# Fitting a nanobody to an acidic strand of MraZ

An exposed, acidic strand poses a double problem for a binder. Its backbone and carboxylates need polar partners to replace the water they lose, while the hydrophobic side chains between them need close packing. The target here, the bacterial transcriptional regulator MraZ, presents such a site to a nanobody of 113 residues. All structures and binding effects described here are computed predictions rather than measurements.

Target sequence: MFIGEYQHAIDGKGRLAIPAKFRKQLARQAVVTRGLDNCLFVYPLTEWKELAEKLAALPMSQANSRAFARLMLAGAMDVDMDSQGRVLLPEYLREYAGLKKETVVVGLFNRLEIWDRTVWEKYRTKTEKQAEQIAEQMGELGV

Starting nanobody: QVQLVESGGGLVQPGRSLRLSCAASGYDIISKTAAWYRQAPGKQRELVASIDLSGDTKYADSVKGRFTISRDNGKNTVYLQMNSLKPEDTAVYYCNVGAFGYWGQGTQVTVSS

The predicted pose of the binder on its target:
């Protein structure tokens, strides 16, 4: 179970240390891909396989299904953790998410997200200002 | 389309050296752990050496000091330098790269006088 947020820095080689609390569940082999809202999604390999099967099963006749599958599947790269718990983030993914030196790693139950720190703070501030509206919508979905 | 092609095996006398190569195509190795495994007749496949994305290596006790794993990201290739070969090193050697478990077909190494 991934929960919480942690600030980490990308080093000069594009490596990012995975927060120690997340390393056991993530294991040494993970998949990084394009996330929504200008971040990266990171999945344990088992969670990735389940998502990838669902994405591959989307109706090919629908433009939104093809677009989403392309975003997630074609953007995906398997990555390993080194002995110090670091992963090398591909440059095209760092550019997609606008990652600079300072990042935030966010736990979302079955995945991690990697955000640029500035982008994350802007997103969080906006979401906090809209919290009542979001809570009403989640109530309609039975949350 | 992902292919791992091992080469460099052969028959050699004890005390000699061989260098194994594993050329990857359709798949970049730069962000990944690469490893060499071996399987002797009648035995389970065992890890020989691994090298992670940062260049940190691990070796089986039986090969420490004699074998060196390396990688050339520019050539997308993993190497195993095997020095001071012993008859006990006789096996099929397999390359393994990445989280998806890609394997080569193996290359035979036979150490015999």
């Amino acid at each position: 179970m991934f929960i919480g947020e942690y600030q980490h820095a990308i080093d000069g080689k594009g490596r990012l240390a995975i927060p120690a609390k997340f390393r056991k569940q993530l294991a040494r082999q993970a998949v990084v891909t394009r996330g929504l809202d200008n971040c990266l999604f990171v999945y344990p390999l088992t969670e990735w396989k389940e998502l990838a099967e669902k994405l591959a099963a989307l109706p090919m006749s629908q433009a939104n299904s093809r677009a989403f599958a392309r975003l997630m599947l074609a953007g995906a790269m398997d990555v390993d953790m080194d002995s110090q718990g670091r992963v090398l983030l591909p440059e095209y993914l760092r550019e997609y998410a606008g990652l600079k030196k300072e990042t935030v790693v966010v736990g979302l139950f079955n995945r991690l997200e990697i955000w640029d720190r500035t982008v994350w703070e802007k997103y969080r501030t906006k979401t906090e200002k809209q919290a009542e509206q979001i809570a009403e919508q989640m109530g309609e979905l039975g949350v | 389309q992902v292919q791992l092609v091992e080469s460099g095996g052969g028959l050699v006398q004890p005390g000699r050296s061989l260098r194994l190569s594993c050329a990857a195509s359709g798949y970049d190795i730069i962000s990944k752990t690469a490893a060499w495994y071996r399987q002797a007749p009648g035995k389970q496949r065992e890890l020989v050496a691994s090298i992670d994305l940062s260049g940190d290596t691990k070796y089986a006790d039986s090969v420490k000091g004699r074998f060196t794993i390396s990688r050339d990201n520019g050539k997308n290739t993993v190497y195993l330098q095997m020095n001071s070969l012993k008859p006990e090193d006789t096996a099929v050697y397999y390359c393994n790269v990445g989280a998806f478990g890609y394997w080569g077909q193996g290359t035979q190494v036979t150490v015999s006088s």

Numbering runs sequentially along each chain, without an antibody scheme. The target strand carries Asp78, Asp80 and Asp82, with Leu88 and Arg15 nearby. In the starting model, CDR1 lies along Asp78 and Asp80, CDR2 covers the region around Asp82, and CDR3 reaches from Asp78 toward target Val31 and Leu45. Each variant is compared with the parent sequence, the best design at that point.

## 1. Positions 31, 56 and 98

This variant changes binder serine 31 to alanine, aspartate 56 to tyrosine and glycine 98 to asparagine. Ser31 shares a backbone hydrogen bond with target Asp80 and touches Leu88, Asp56 hydrogen-bonds to target Ser83, and Gly98 grazes target Asp78 and Asp80. The variant ranks worse. It has no reliable modelled pose, and the three effects cannot be separated.

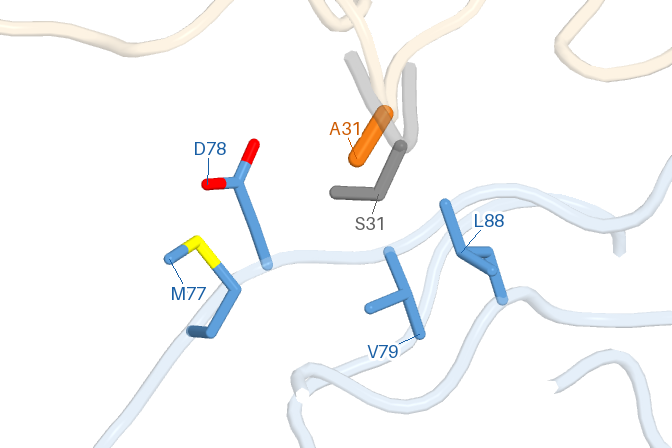
Serine 31 to alanine, overlaid on the parent pose near target Asp78 and Leu88, with the old side chain gray, the new one orange and target residues blue. Each close-up shows one of several predicted models, with close polar atoms joined by dashes; the text follows the consensus of the predictions, so the two can differ.

## 2. Position 56

Changing aspartate 56 to glutamate lengthens the CDR2 side chain that hydrogen-bonds to target Ser83. The result scores below the parent sequence, and its placement is uncertain. Since the charge is conserved, reach or geometry probably matters here.

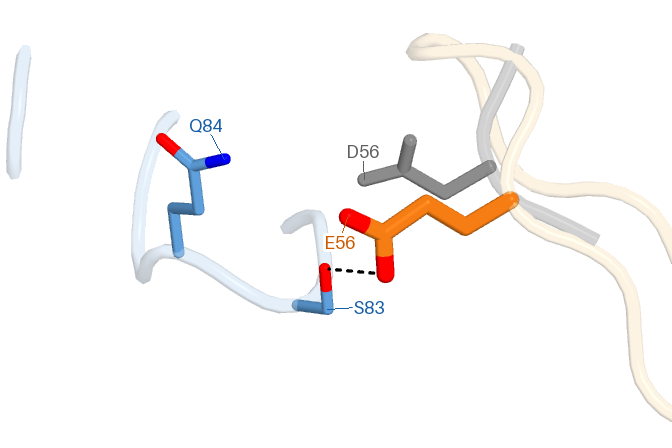
Aspartate 56 to glutamate beside target Ser83 and Gln84.

## 3. Positions 53 and 98

The edits are leucine 53 to isoleucine in CDR2 and glycine 98 to alanine in CDR3. Leu53 rests against target Arg15, Met81, Asp82 and Leu88, whereas Gly98 is peripheral. The pair is expected to reduce affinity. Branching closer to the backbone might spoil the fit at position 53, but no dependable pose supports that reading.

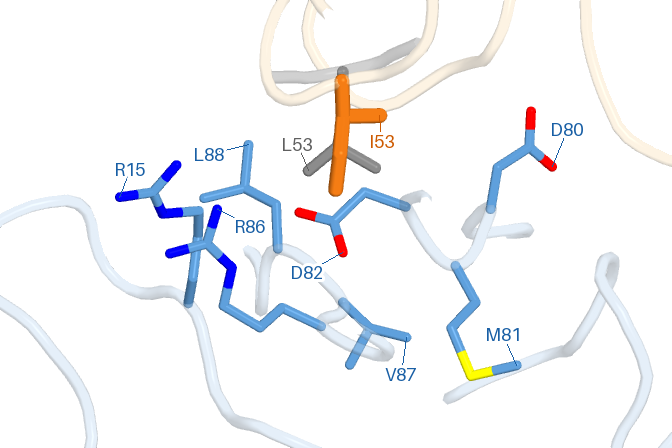
Leucine 53 to isoleucine among target Arg15, Met81, Asp82 and Leu88.

## 4. Positions 32, 53 and 56

Here binder lysine 32 changes to glutamine, leucine 53 to lysine and aspartate 56 to leucine. Lys32 forms a salt bridge with target Asp78, Leu53 touches target Arg15 and Leu88, and Asp56 bonds to target Ser83. The variant ranks worse and cannot be placed with confidence. Removing the salt bridge, setting a cation near Arg15 and losing a hydrogen-bond acceptor are all plausible costs.

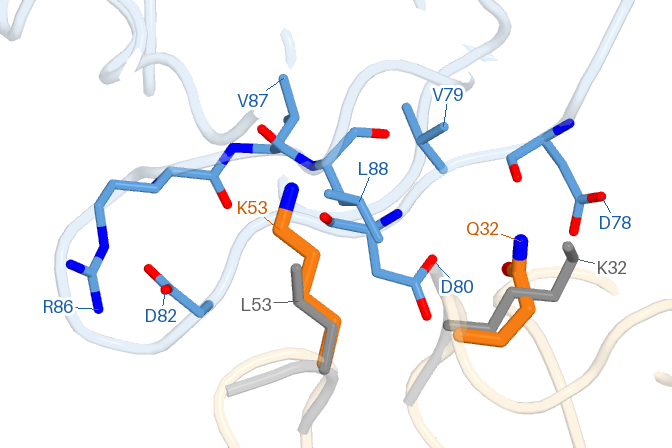
Leucine 53 to lysine and lysine 32 to glutamine, overlaid on the parent pose near target Asp78, Asp82 and Leu88.

## 5. Positions 27, 52 and 98

Each binder loop receives an edit: tyrosine 27 to methionine, aspartate 52 to glycine and glycine 98 to phenylalanine. Tyr27 hydrogen-bonds to target Asp78, Asp52 touches target Asp82 and bonds to the Ser83 backbone, and Gly98 makes little contact. This combination scores below the parent sequence, with no trustworthy pose. Methionine lacks the tyrosine hydroxyl, which may account for part of the decline.

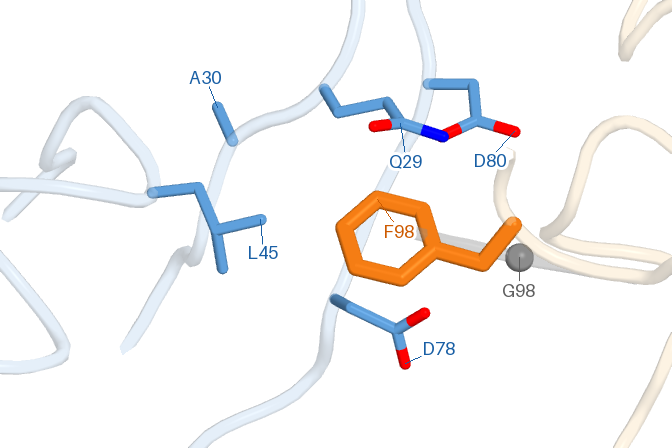
Glycine 98 to phenylalanine, overlaid on the parent pose near target Gln29, Asp78 and Asp80.

## 6. Position 56

Binder aspartate 56 to tyrosine now appears alone, replacing the partner of target Ser83. It is expected to reduce affinity. Although the pose is unresolved, the result agrees with the glutamate variant in suggesting that a short polar group suits this target loop.

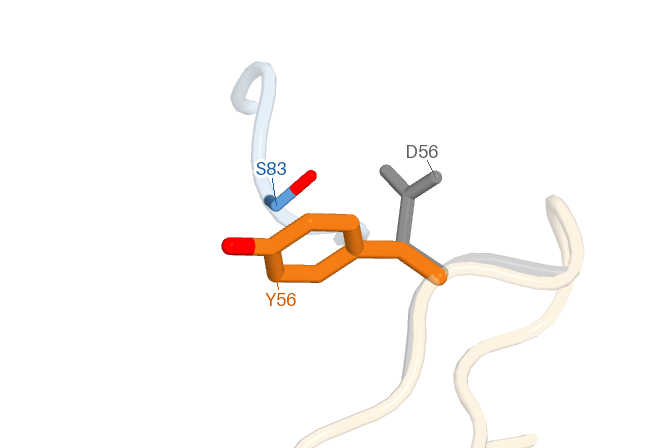
Aspartate 56 to tyrosine beside target Ser83.

## 7. Position 99

Alanine 99 to valine enlarges a CDR3 residue that lies against target Gln29 and Asp78 and bonds to the latter through its backbone. The variant ranks worse. No reliable pose emerges, but a branched side chain may crowd this close approach to the strand.

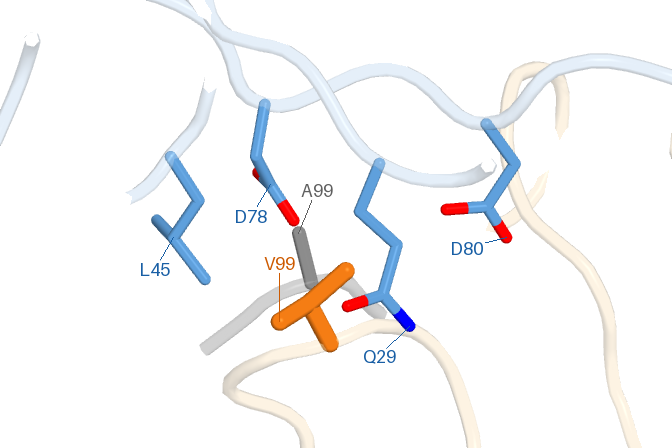
Alanine 99 to valine near target Gln29, Leu45 and Asp78.

## 8. Position 52

Aspartate 52 to asparagine neutralizes the CDR2 residue that meets target Asp82 and the Ser83 backbone. It scores below the parent sequence. Removing a charge beside another carboxylate is thus not enough to help, and the uncertain pose leaves the loss unexplained.

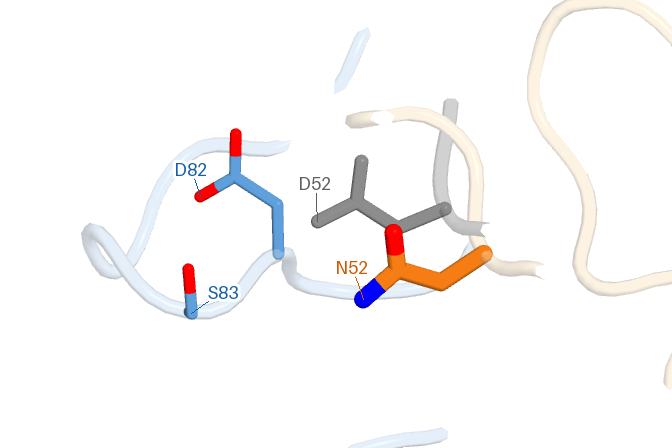
Aspartate 52 to asparagine beside target Asp82 and Ser83.

## 9. Positions 31 and 52

This variant combines binder serine 31 to tyrosine with aspartate 52 to isoleucine. Ser31 contacts target Asp80 and Leu88, and Asp52 contacts target Asp82 and Ser83. The edits are expected to reduce affinity and yield no convincing pose. Either bulky replacement could be hard to accommodate so near the strand.

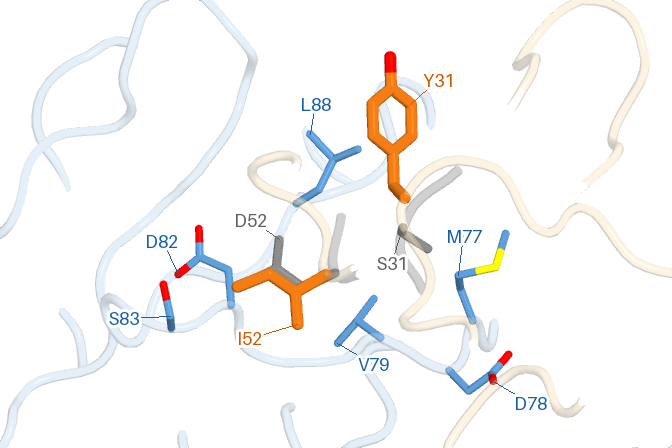
Serine 31 to tyrosine and aspartate 52 to isoleucine, overlaid on the parent pose near target Val79, Asp82 and Leu88.

## 10. Position 33

With the starting design still the parent sequence, threonine 33 changes to asparagine in CDR1. Thr33 lies against target Asp80 and hydrogen-bonds to it through both backbone and side chain. The variant ranks better, and the edit is carried forward.

Asn33 keeps the packing and backbone bond to Asp80, but its side chain now bonds to the backbone of target Met81. Binder Lys32 gains a bond to the target Asp78 backbone, Asp52 gains one to target Ser83, and Leu53 reaches target Asp80, although Phe100 loses target Val31. The longer amide probably suits the exposed backbone and helps neighbouring residues settle along the strand.

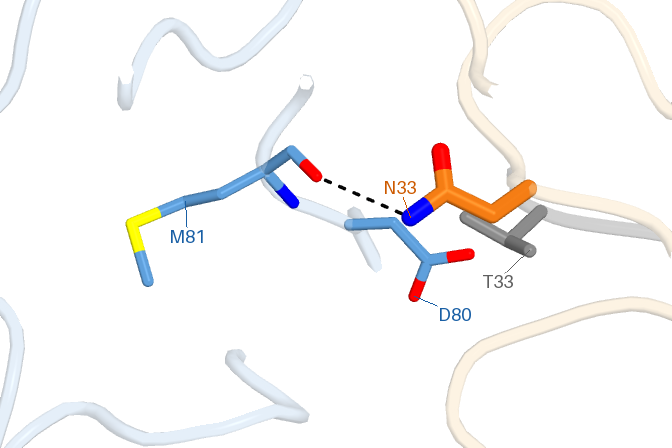
Threonine 33 to asparagine beside target Asp80 and Met81.

## 11. Positions 30 and 31

Adjacent CDR1 residues change, isoleucine 30 to tyrosine and serine 31 to threonine. Both old residues touch target Leu88, and Ser31 also pairs with the target Asp80 backbone. The variant scores above the parent sequence and replaces it.

Tyr30 spans target Met77 and Leu88. Thr31 retains the serine's contacts while adding packing against target Val79 and a hydrogen bond to the Asp78 backbone. Fuller coverage of this hydrophobic patch, with backbone pairing intact, is a likely explanation, though neither edit is tested alone.

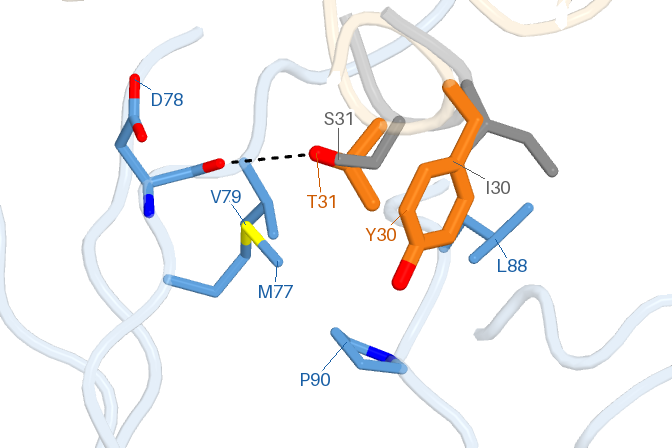
Isoleucine 30 to tyrosine and serine 31 to threonine near target Met77, Val79 and Leu88.

## 12. Positions 52, 53 and 98

The binder edits are aspartate 52 to serine, leucine 53 to phenylalanine and glycine 98 to arginine. Asp52 bonds to target Ser83 but sits near the like charge of Asp82. Leu53 now touches target Asp80, Met81 and Asp82, and Gly98 grazes Asp80. Together the edits are expected to enhance affinity, and all three enter the parent sequence.

Phe53 keeps the leucine's contacts and extends to target Arg15, Arg86, Val87 and Leu88. Ser52 stays against target Asp82 but gives up the Ser83 bonds, while Arg98 only brushes target Gln29 and Asp80. In CDR3, Ala99 shifts its packing from target Gln29 to Asp78, and Phe100 regains target Val31. Broader aromatic packing and relief of repulsion at position 52 may outweigh the costs, which include binder Ser54 losing its bond to target Arg15 and binder Asp56 approaching target Asp82. The individual contributions remain unknown.

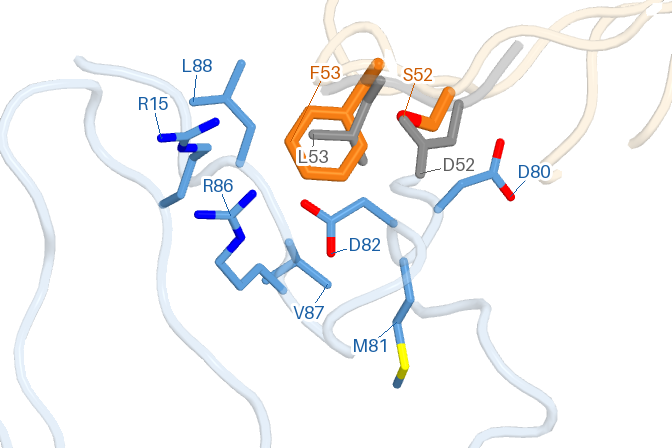
Leucine 53 to phenylalanine and aspartate 52 to serine among target Arg15, Asp82, Arg86 and Leu88.

## 13. Positions 53 and 54

In CDR2, phenylalanine 53 changes to asparagine and serine 54 to tryptophan. Phe53 covers the target surface around Arg15, Met81 and Leu88, and Ser54 hydrogen-bonds to target Asp82. The variant ranks far worse, without a credible pose. A small amide probably cannot replace the ring's packing, and an indole may not fit where serine does.

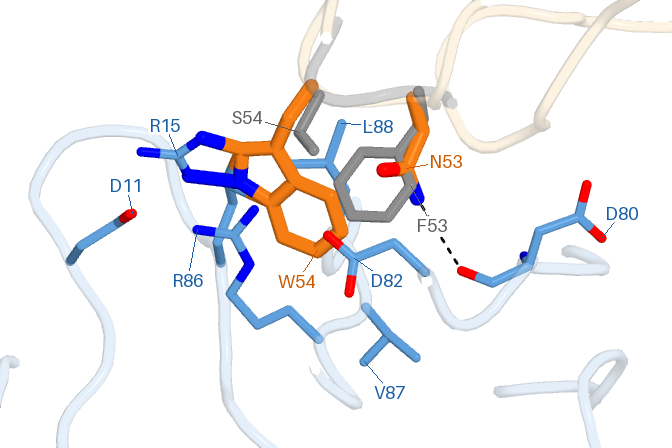
Phenylalanine 53 to asparagine and serine 54 to tryptophan near target Arg15, Asp82 and Leu88.

## 14. Positions 30 and 100

This variant changes binder tyrosine 30 to arginine and phenylalanine 100 to tyrosine. Tyr30 covers target Met77 and Leu88, while Phe100 meets target Val31, Trp48 and Asp78, with a backbone bond to the last. It scores far below the parent sequence.

Arg30 retains only Leu88. Tyr100 touches target Leu45 and Asp78 but loses Val31, Trp48 and the backbone bond, and binder Ala99 loses its backbone bond to target Asp80. Added polarity at two hydrophobic patches plausibly disturbs both packing and hydrogen bonding, though either edit could dominate.

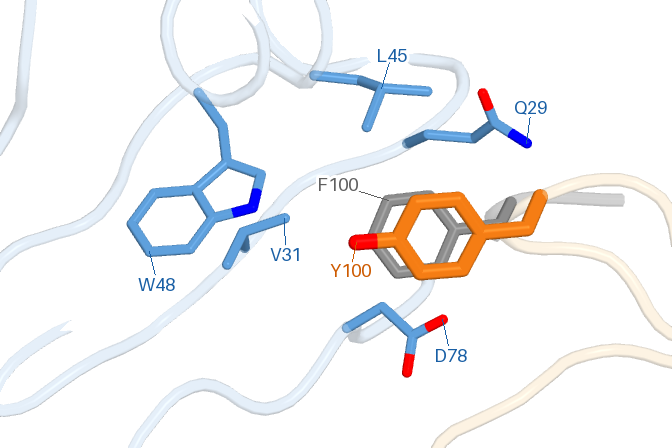
Phenylalanine 100 to tyrosine among target Val31, Leu45, Trp48 and Asp78.

## 15. Positions 33, 54 and 98

Binder asparagine 33 changes to glycine, serine 54 to threonine and arginine 98 to serine. Asn33 bonds to target Asp80 and Met81, Ser54 bonds to target Asp82, and Arg98 skims target Gln29 and Asp80. The combination is expected to reduce affinity sharply, and its pose is unresolved. Glycine cannot supply the side-chain bond to Met81 and may loosen CDR1, but the other edits could also contribute.

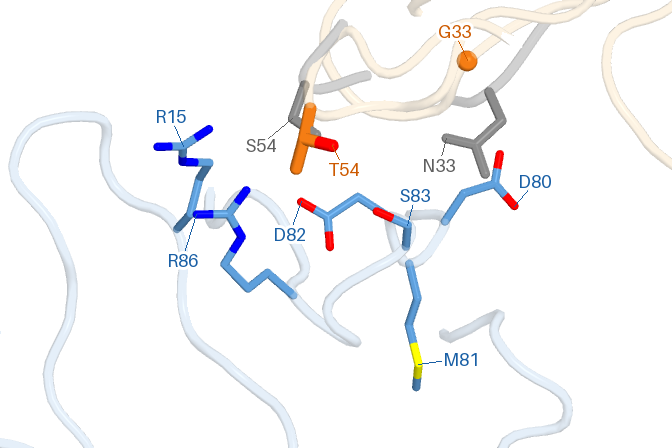
Serine 54 to threonine and asparagine 33 to glycine, overlaid on the parent pose near target Asp80, Met81 and Asp82.

## 16. Positions 98 and 100

In CDR3, arginine 98 returns to glycine and phenylalanine 100 changes to tryptophan. Arg98 makes only marginal contact, whereas Phe100 sits against target Val31, Trp48 and Asp78. The variant ranks worse.

Trp100 touches target Leu45, Trp48, Lys49 and Asp78 and hydrogen-bonds to Asp78, but loses Val31 and the backbone bond. Binder Thr31 gains target Pro90, while Ala99 trades target Asp78 for Gln29 and loses its backbone bond to Asp80. The larger ring may displace the loop, although the loss of arginine near an acidic surface could matter too.

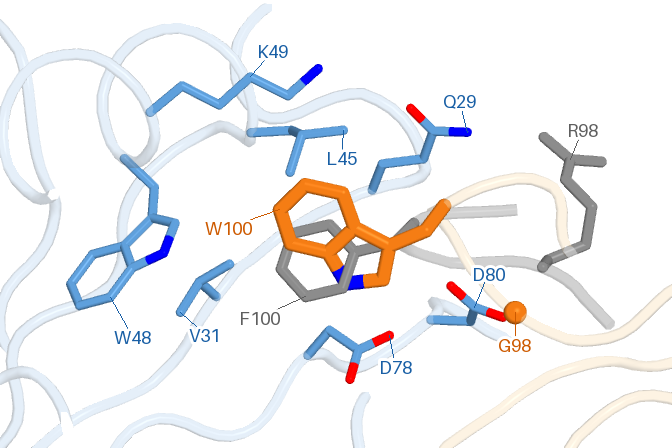
Phenylalanine 100 to tryptophan and arginine 98 to glycine near target Leu45, Trp48, Asp78 and Asp80.

## 17. Positions 28 and 56

Two binder carboxylates are replaced, aspartate 28 to leucine and aspartate 56 to alanine. Asp28 scarcely reaches target Met77, and Asp56 bonds to target Ser83 while lying near Asp82. The variant scores far below the parent sequence and has no dependable pose. The Ser83 bond may be worth more than the repulsion costs, or Asp28 may have a role that its contacts do not reveal.

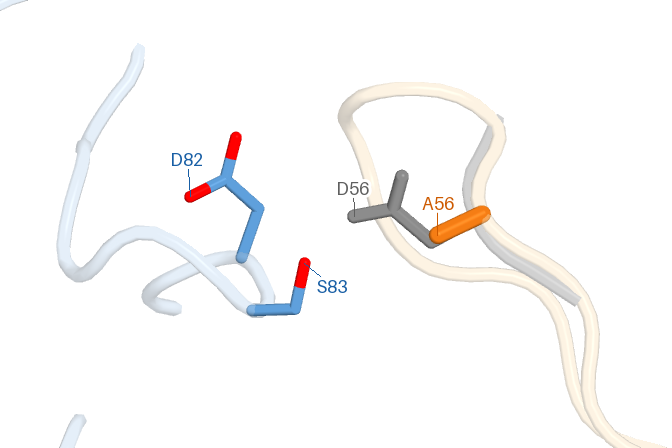
Aspartate 56 to alanine, overlaid on the parent pose beside target Asp82 and Ser83.

## What the predictions favor

The best design is variant 12, which ranks far better than the start and has a confidently predicted interface. It differs from the start by Tyr30, Thr31, Asn33, Ser52, Phe53 and Arg98.

Final nanobody: QVQLVESGGGLVQPGRSLRLSCAASGYDIYTKNAAWYRQAPGKQRELVASISFSGDTKYADSVKGRFTISRDNGKNTVYLQMNSLKPEDTAVYYCNVRAFGYWGQGTQVTVSS

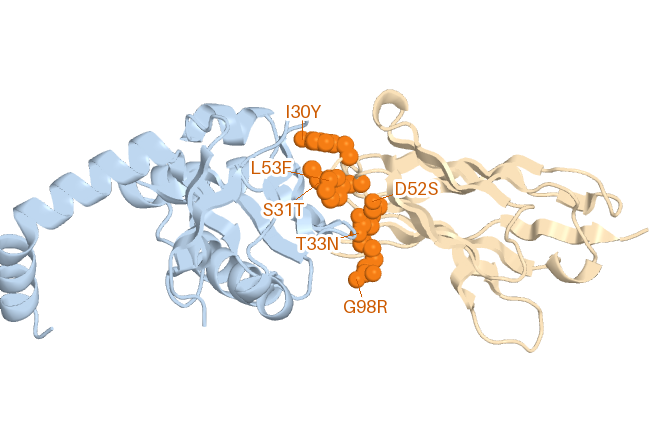
The final complex, with the target pale blue, the binder pale orange and side chains that differ from the start shown as orange spheres.

The predictions favor a binder that hydrogen-bonds along the acidic strand. Binder Tyr27 and Lys32 offer target Asp78 a donor and a positive charge, while the compact polar Thr31 and Asn33 engage the strand from Asp78 to Met81. Binder Ala99 stays small and bonds through its backbone to target Gln29 and Asp80. At the other end, binder Ser52, Ser54 and Asp56 present short polar groups to target Asp82 and Ser83.

Aromatic rings cover the flanking surfaces: Tyr30 over target Met77 and Leu88, Phe53 between target Arg15, Met81 and Leu88, and Phe100 against target Val31 and Trp48. Of the retained edits, only Asn33 has a predicted benefit shown in isolation, and the role of Arg98 is unclear.

Single edits argue against lengthening binder Asp56, putting valine at position 99 or putting asparagine at position 52. Combined edits suggest, less firmly, avoiding polar residues at position 53, arginine at 30, bulky rings at 31 or 54, and a larger or more polar ring at 100, especially where new contacts come at the expense of backbone hydrogen bonds.